# Reading a minibinder's interface with a DUF3489 protein

The starting design is an 86-residue minibinder that rests its third and fourth helices against a DUF3489 domain-containing protein from Hyphomicrobiales.

Target: MAKPKPQPIADAAPATLTSRTTKQELVLSLLNRKEGASVEDIMKATSWQGHSVRGFFAGTVKKKLGFTLTSSRAEGEVRRYRIELRGAR

Starting design: SRREMRRIIRKLKKIIRKKAKNPKNKKTLFKILKEANKKAKGDPEELADIVSEYYYQYIGVNGDIAEVLPLMIKELDKQIKKLENQ

Predicted structure:
């Protein structure tokens, strides 16, 4: 028996369902880039405040989704965060 | 720097003293700050990330603590932005 979850249309239309779901997908795409993203990059892309970005890191990225979140900071530059690309999550 | 981190820690302690509602939770918040500061090793942004992890641990567990930690994170973000603009 097929599971009761929505048909593929939900997969094709998540961006049109809620703006928060769209913003979460945007943040994950920024973190998945080789250069990653700073907190400020994410704030600008989402209109979130900085504490909301850090809360998303702790609660959604690390806890709910279980991604490994790493960061680094070159001398004189802002800290950039990345998720580890190890396969489909 | 050490001087900047000391100033930041002083501001965060002031928030705890002003906003924590009872002595037990205040003591716990000071312990959280002490442990987070030790792990941050002088990096204010690392401190903000660690405090954010503690905040997540206290959501739904202790409302007084969970209310104060976001105020500390907001102050940290303000200070980090100031340092980036220097």

The binder's Glu45, Asp49 and Asp77 form salt bridges with target Arg54, while its Asp43 pairs with target Arg79 and its Glu53 with target Lys62. All structures and binding outcomes here are computed by a model, not measured. Each round is compared with the reference, the best design up to that point.

## Round 1: D43Y/A48E/I73S/D77T

Q: Binder Asp43 and Asp77 pair with target Arg79 and Arg54, while binder Ala48 and Ile73 touch target Arg54 and His51. Would D43Y/A48E/I73S/D77T compromise the hold?

A: Yes, severely, by prediction. The model cannot place the binder reliably. Losing salt bridges may contribute, but no change is tested alone.

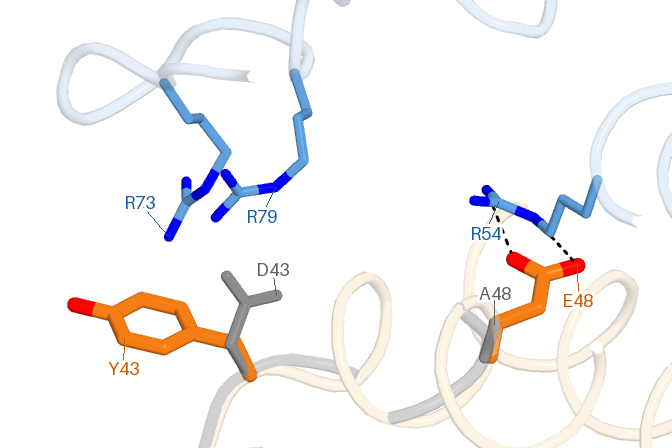
D43Y and A48E near target Arg54, Arg73 and Arg79, with old side chains gray, new ones orange and target residues blue. In every panel, a dashed line is a polar contact in that particular model; only those that persist from model to model count as bonds in the text.

## Round 2: R10K/F30L/A48Y/E53D

Q: Binder Ala48 touches target Arg54, binder Glu53 pairs with target Lys62, and binder Arg10 and Phe30 lack steady contacts. Does R10K/F30L/A48Y/E53D do anything to binding?

A: Yes, it weakens predicted binding. Tyr48 and Asp53 keep their partners, but the binder shifts, perhaps to accommodate the tyrosine, and its Ile73 leaves target His51.

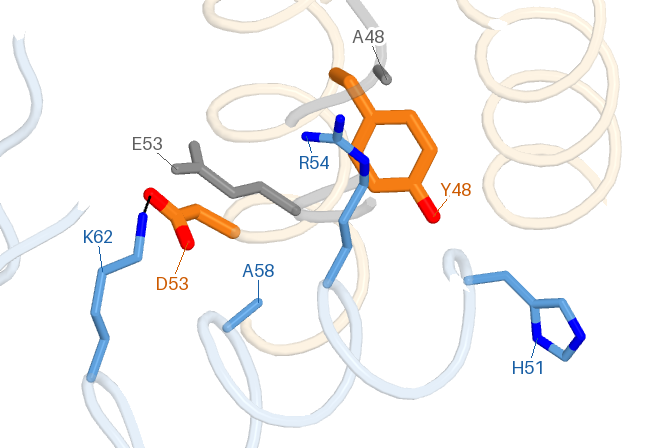
E53D and A48Y with target His51, Arg54, Ala58 and Lys62.

## Round 3: E45L/A48S/D77N/I80V

Q: Binder Glu45 and Asp77 pair with target Arg54, which binder Ala48 touches and Ile80 grazes. Would E45L/A48S/D77N/I80V leave binding unaffected?

A: No, predicted binding drops sharply, and no dependable pose emerges. Stripping negative charge from around the arginine is a plausible cause.

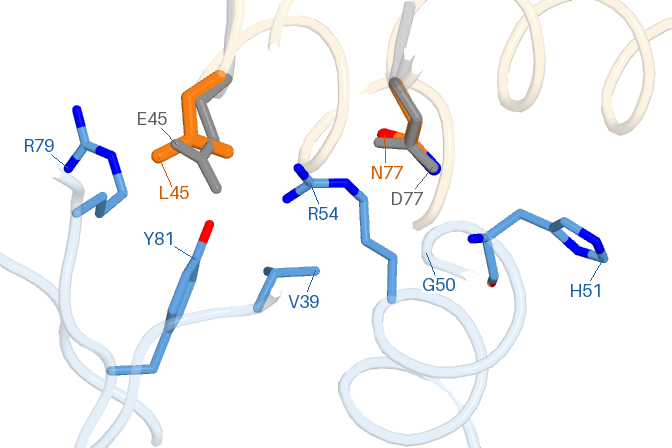
E45L and D77N, overlaid on the earlier pose, near target His51, Arg54 and Arg79.

## Round 4: S52I

Q: Binder Ser52 lies against target Arg54. Does S52I help or harm?

A: It harms predicted binding. Ile52 touches target Arg54 and Gly55, but binder Asp77 loses its salt bridge to Arg54 and binder Tyr56 leaves target Lys63. The added bulk may disturb these neighbours.

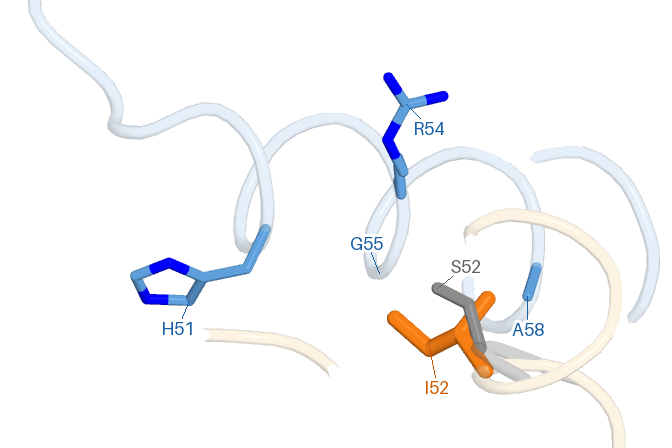
S52I beside target His51, Arg54 and Gly55.

## Round 5: K13E/Y56V/I73G

Q: Binder Tyr56 rests on target Gly59 and Lys63, binder Ile73 on target His51, and binder Lys13 has no steady partner. Would K13E/Y56V/I73G be a gain or a loss?

A: A large predicted gain, making this the reference. Val56 adds target Ala58 to its contacts, Gly73 only grazes His51, and binder Asp43 gains a salt bridge to target Arg73. Smaller side chains may let the helices settle better, though the credit cannot be divided.

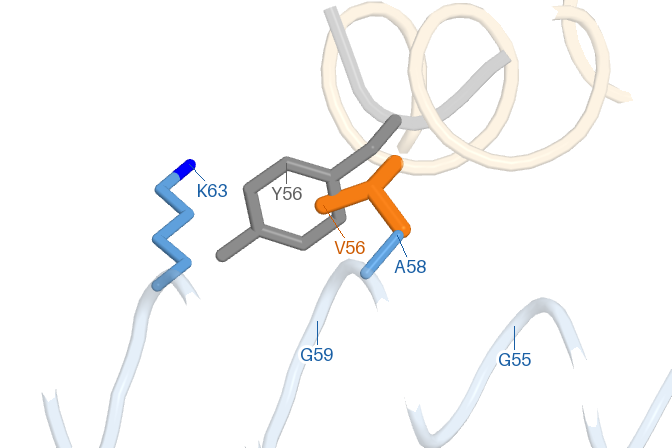
Y56V facing target Ala58, Gly59 and Lys63.

## Round 6: E45H/D49P/E84Y

Q: Binder Glu45 and Asp49 pair with target Arg54, and binder Glu84 sits near the like-charged target Glu40. Does E45H/D49P/E84Y make a weaker binder?

A: Yes, far weaker in the model, with no trustworthy placement. Lost charge and a helix-disrupting proline probably outweigh any relief from repulsion.

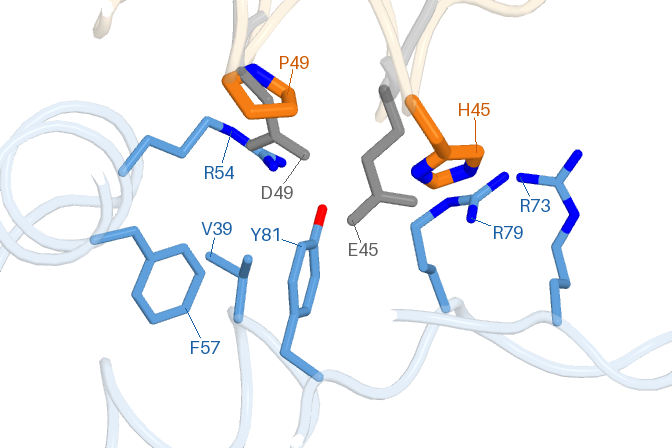
E45H and D49P, overlaid on the earlier pose, near target Arg54, Arg79 and Tyr81.

## Round 7: D49Y/S52P/P70A

Q: Binder Asp49 bonds to target Arg54 and Tyr81, binder Ser52 touches Arg54, and binder Pro70 has no steady contact. Would D49Y/S52P/P70A compromise the hold?

A: Yes, the predicted hold is much looser. Tyr49 reaches target Lys62, Leu69 and Tyr81 but cannot form the salt bridge to Arg54. Pro52 may also strain the binder's third helix.

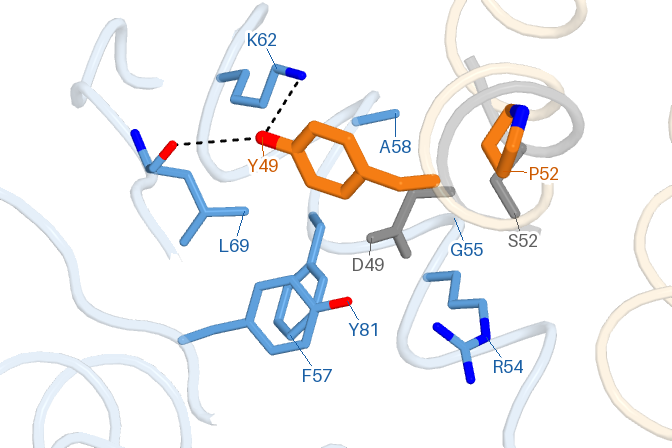
D49Y and S52P among target Arg54, Lys62, Leu69 and Tyr81.

## Round 8: E45Y/D49E/G73Q/D77H

Q: Binder Glu45 and Asp49 pair with target Arg54, while binder Gly73 grazes target His51 and binder Asp77 touches target Gly50. Does E45Y/D49E/G73Q/D77H affect binding?

A: Yes, it greatly weakens predicted binding, leaving the pose uncertain. Every replacement is larger, so crowding may compound the lost charge.

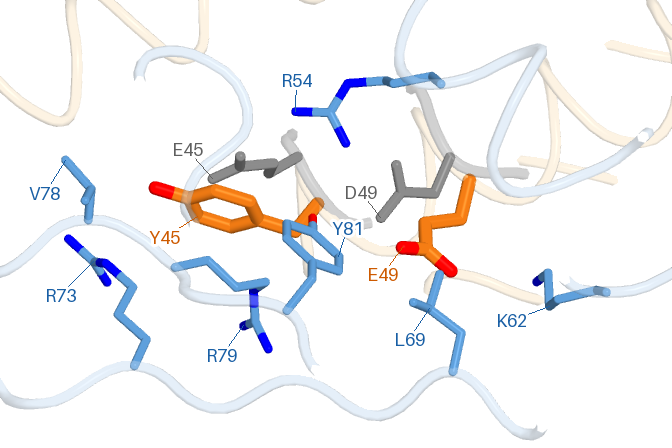
E45Y and D49E near target Arg54, Arg79 and Tyr81.

## Round 9: S52I

Q: Binder Ser52 still touches target Arg54, now in a design carrying K13E/Y56V/I73G. Would S52I leave binding unaffected?

A: No, predicted binding rises, and this becomes the reference. Ile52 spans target His51 and Arg54, binder Asp77 gains a hydrogen bond to His51, and binder Glu46 meets target Arg79. Trimming binder positions 56 and 73 may have made room that was missing in round 4.

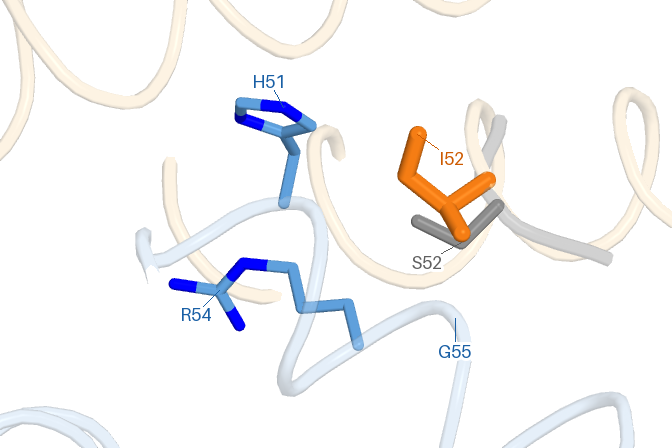
S52I with target His51, Arg54 and Gly55.

## Round 10: D49V

Q: Binder Asp49 forms a salt bridge with target Arg54 and a hydrogen bond with target Tyr81. Does D49V help or harm?

A: It badly harms predicted binding, and the model finds no reliable pose. Valine can make neither bond, which suggests that this carboxylate anchors the interface.

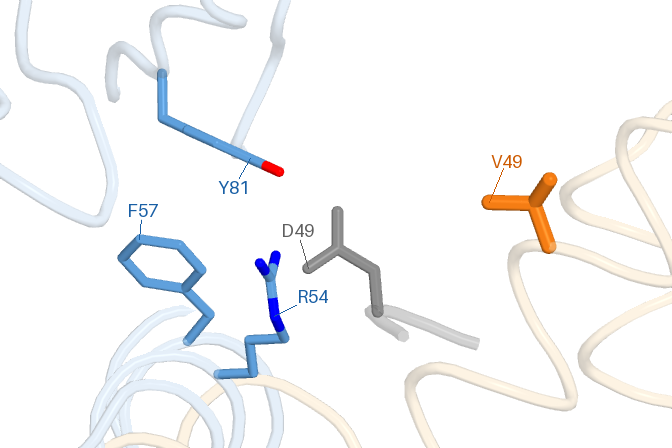
D49V, overlaid on the earlier pose, near target Arg54, Phe57 and Tyr81.

## Round 11: K82R

Q: Binder Lys82 makes no steady target contact. Would K82R be a gain or a loss?

A: Neither, by prediction, so the reference stands. Arginine keeps the charge and likewise finds no partner.

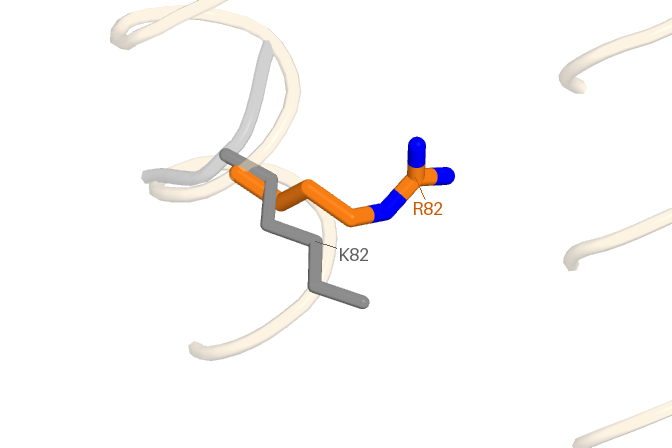
K82R, with no target residue close enough to draw.

## Round 12: D77H

Q: Binder Asp77 hydrogen-bonds to the backbone of target Gly50 and His51, and to the His51 side chain. Does D77H make a weaker binder?

A: Yes, it is predicted to be weaker. His77 touches target Met43 and Gly50 but makes none of those bonds. A short carboxylate probably suits the exposed backbone amides at the start of this target helix.

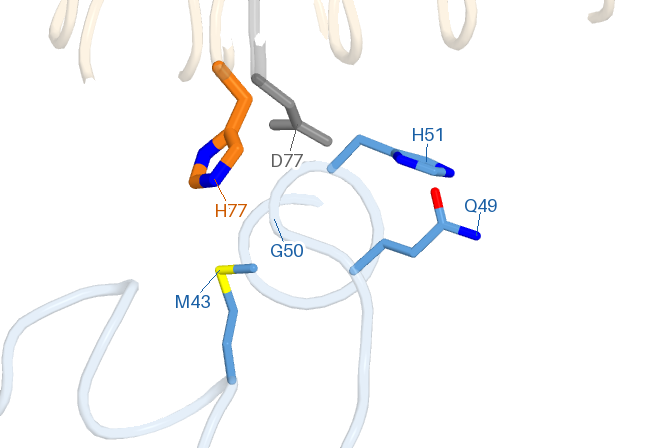
D77H near target Met43, Gly50 and His51.

## Round 13: R2K/D64E/G73I/D77E

Q: Binder Gly73 grazes target His51, binder Asp77 bonds to target Gly50 and His51, and binder Arg2 and Asp64 lack steady contacts. Would R2K/D64E/G73I/D77E compromise the hold?

A: Yes, drastically in the model, which cannot settle on a pose. Ile73 and the longer Glu77 may crowd His51, despite the preserved charge.

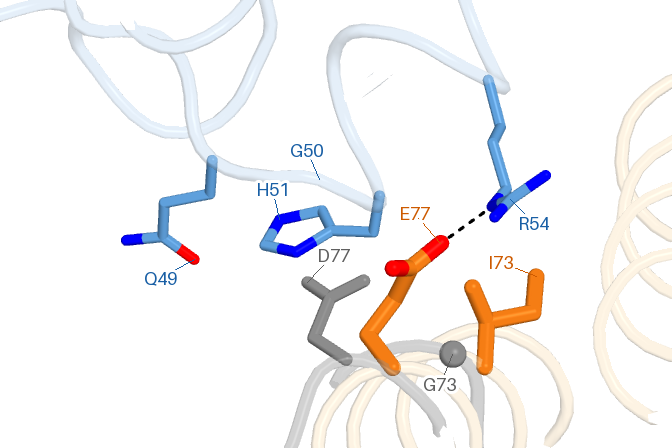
D77E and G73I beside target Gly50, His51 and Arg54.

## Round 14: D43N/E45D/V56L/I80T

Q: Binder Asp43 pairs with target Arg73 and Arg79, and binder Glu45 with target Arg54, which binder Ile80 grazes. Binder Val56 touches target Ala58 and Gly59. Does D43N/E45D/V56L/I80T affect binding?

A: Yes, predicted binding falls steeply, with no credible placement. Lost charge at 43, shorter reach at 45 or added bulk at 56 could each contribute.

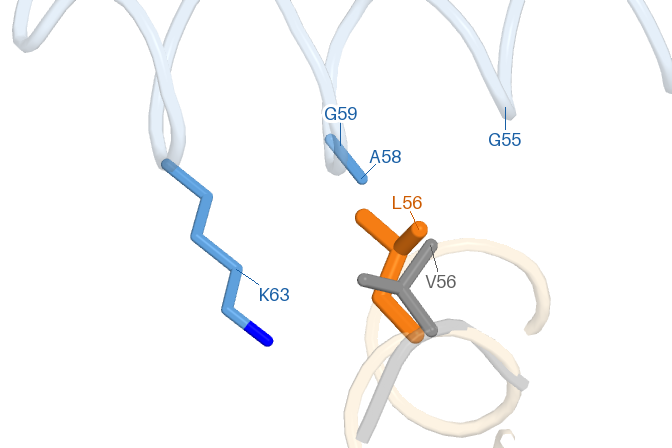
V56L, overlaid on the earlier pose, facing target Ala58, Gly59 and Lys63.

## Round 15: G73E

Q: Binder Gly73 only brushes target His51. Would G73E leave binding unaffected?

A: No, predicted binding drops greatly. Glu73 bonds to the His51 backbone and target Arg54, but the binder shifts and its Glu45 loses the salt bridge to Arg54. The new contacts seem to come at the expense of the overall fit.

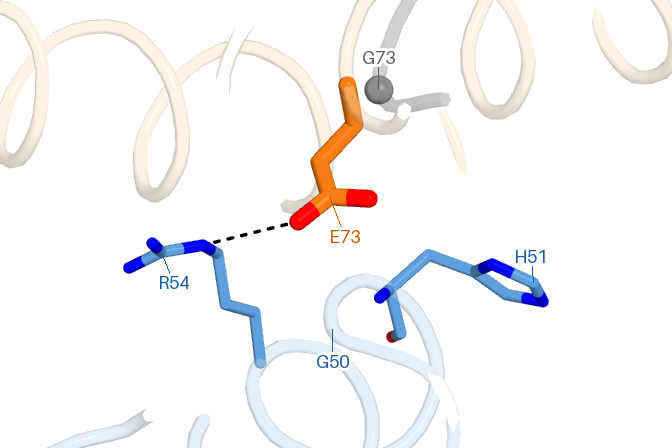
G73E with target Gly50, His51 and Arg54.

## Round 16: E35K/E46L/E67R/P70L

Q: Binder Glu46 pairs with target Arg79, while binder Glu35, Glu67 and Pro70 lack steady contacts. Does E35K/E46L/E67R/P70L help or harm?

A: It helps predicted binding and becomes the reference. Leu46 lies against Arg79, Leu70 reaches target His51, and binder Glu45 gains a hydrogen bond to the Arg79 backbone. Nonpolar packing may more than repay the lost salt bridge, though no change is isolated.

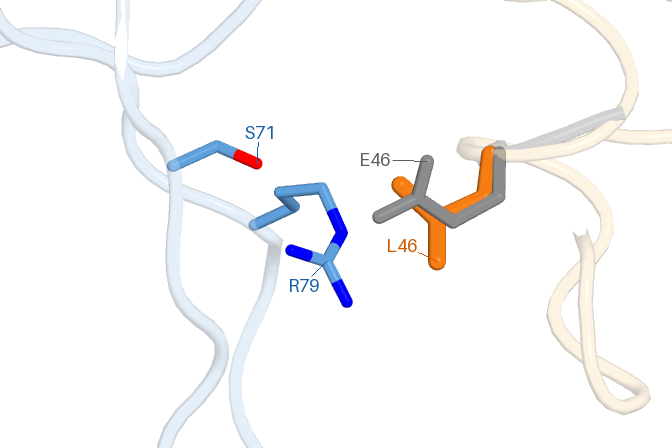
E46L near target Ser71 and Arg79.

## Round 17: L46V/D49Y/E84I

Q: Binder Leu46 touches target Arg79, binder Asp49 bonds to target Arg54 and Tyr81, and binder Glu84 lies near target Glu40. Would L46V/D49Y/E84I be a gain or a loss?

A: A large predicted loss, with no dependable pose. Given round 10, removing Asp49 is the likeliest cause.

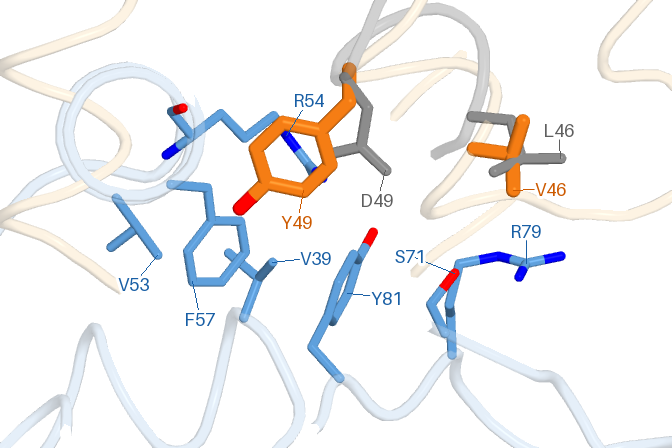
D49Y and L46V, overlaid on the earlier pose, near target Arg54, Arg79 and Tyr81.

## The final design and what the target wants

The best design comes from round 16 and carries K13E/E35K/E46L/S52I/Y56V/E67R/P70L/I73G. Its modelled interface is confident, and its predicted binding is far better than the start's.

Final design: SRREMRRIIRKLEKIIRKKAKNPKNKKTLFKILKKANKKAKGDPELLADIVIEYYVQYIGVNGDIARVLLLMGKELDKQIKKLENQ

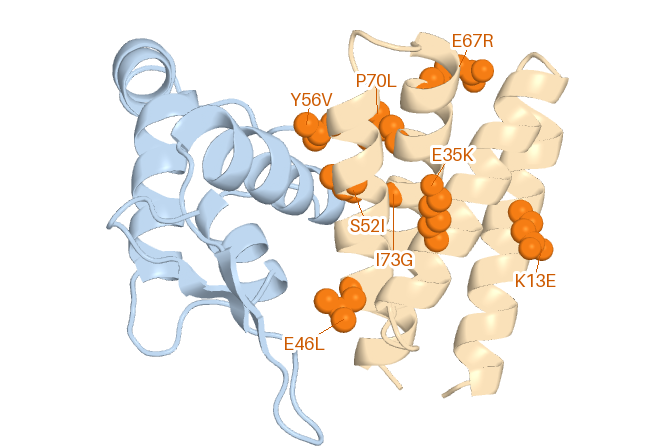
The final complex, with the target pale blue, the binder pale orange and side chains that differ from the start as orange spheres.

The predictions favor acidic binder residues facing the target's basic patch. Binder Asp49, bonded to target Arg54 and Tyr81, has the clearest support, followed by binder Asp77 at target Gly50 and His51. The binder also keeps Glu45 for target Arg54, Asp43 for target Arg73 and Arg79, and Glu53 for target Lys62, though none is tested alone.

Around these, the predictions favor closely fitted nonpolar side chains: binder Leu46 on target Arg79, Val56 on target Ala58, and Leu70 and Ile52 on target His51. Ile52 helps only in the design carrying the smaller Val56 and Gly73.

The predictions argue against replacing binder Asp49 or Asp77, enlarging Gly73, or putting proline into the third helix, even when a change brings new contacts.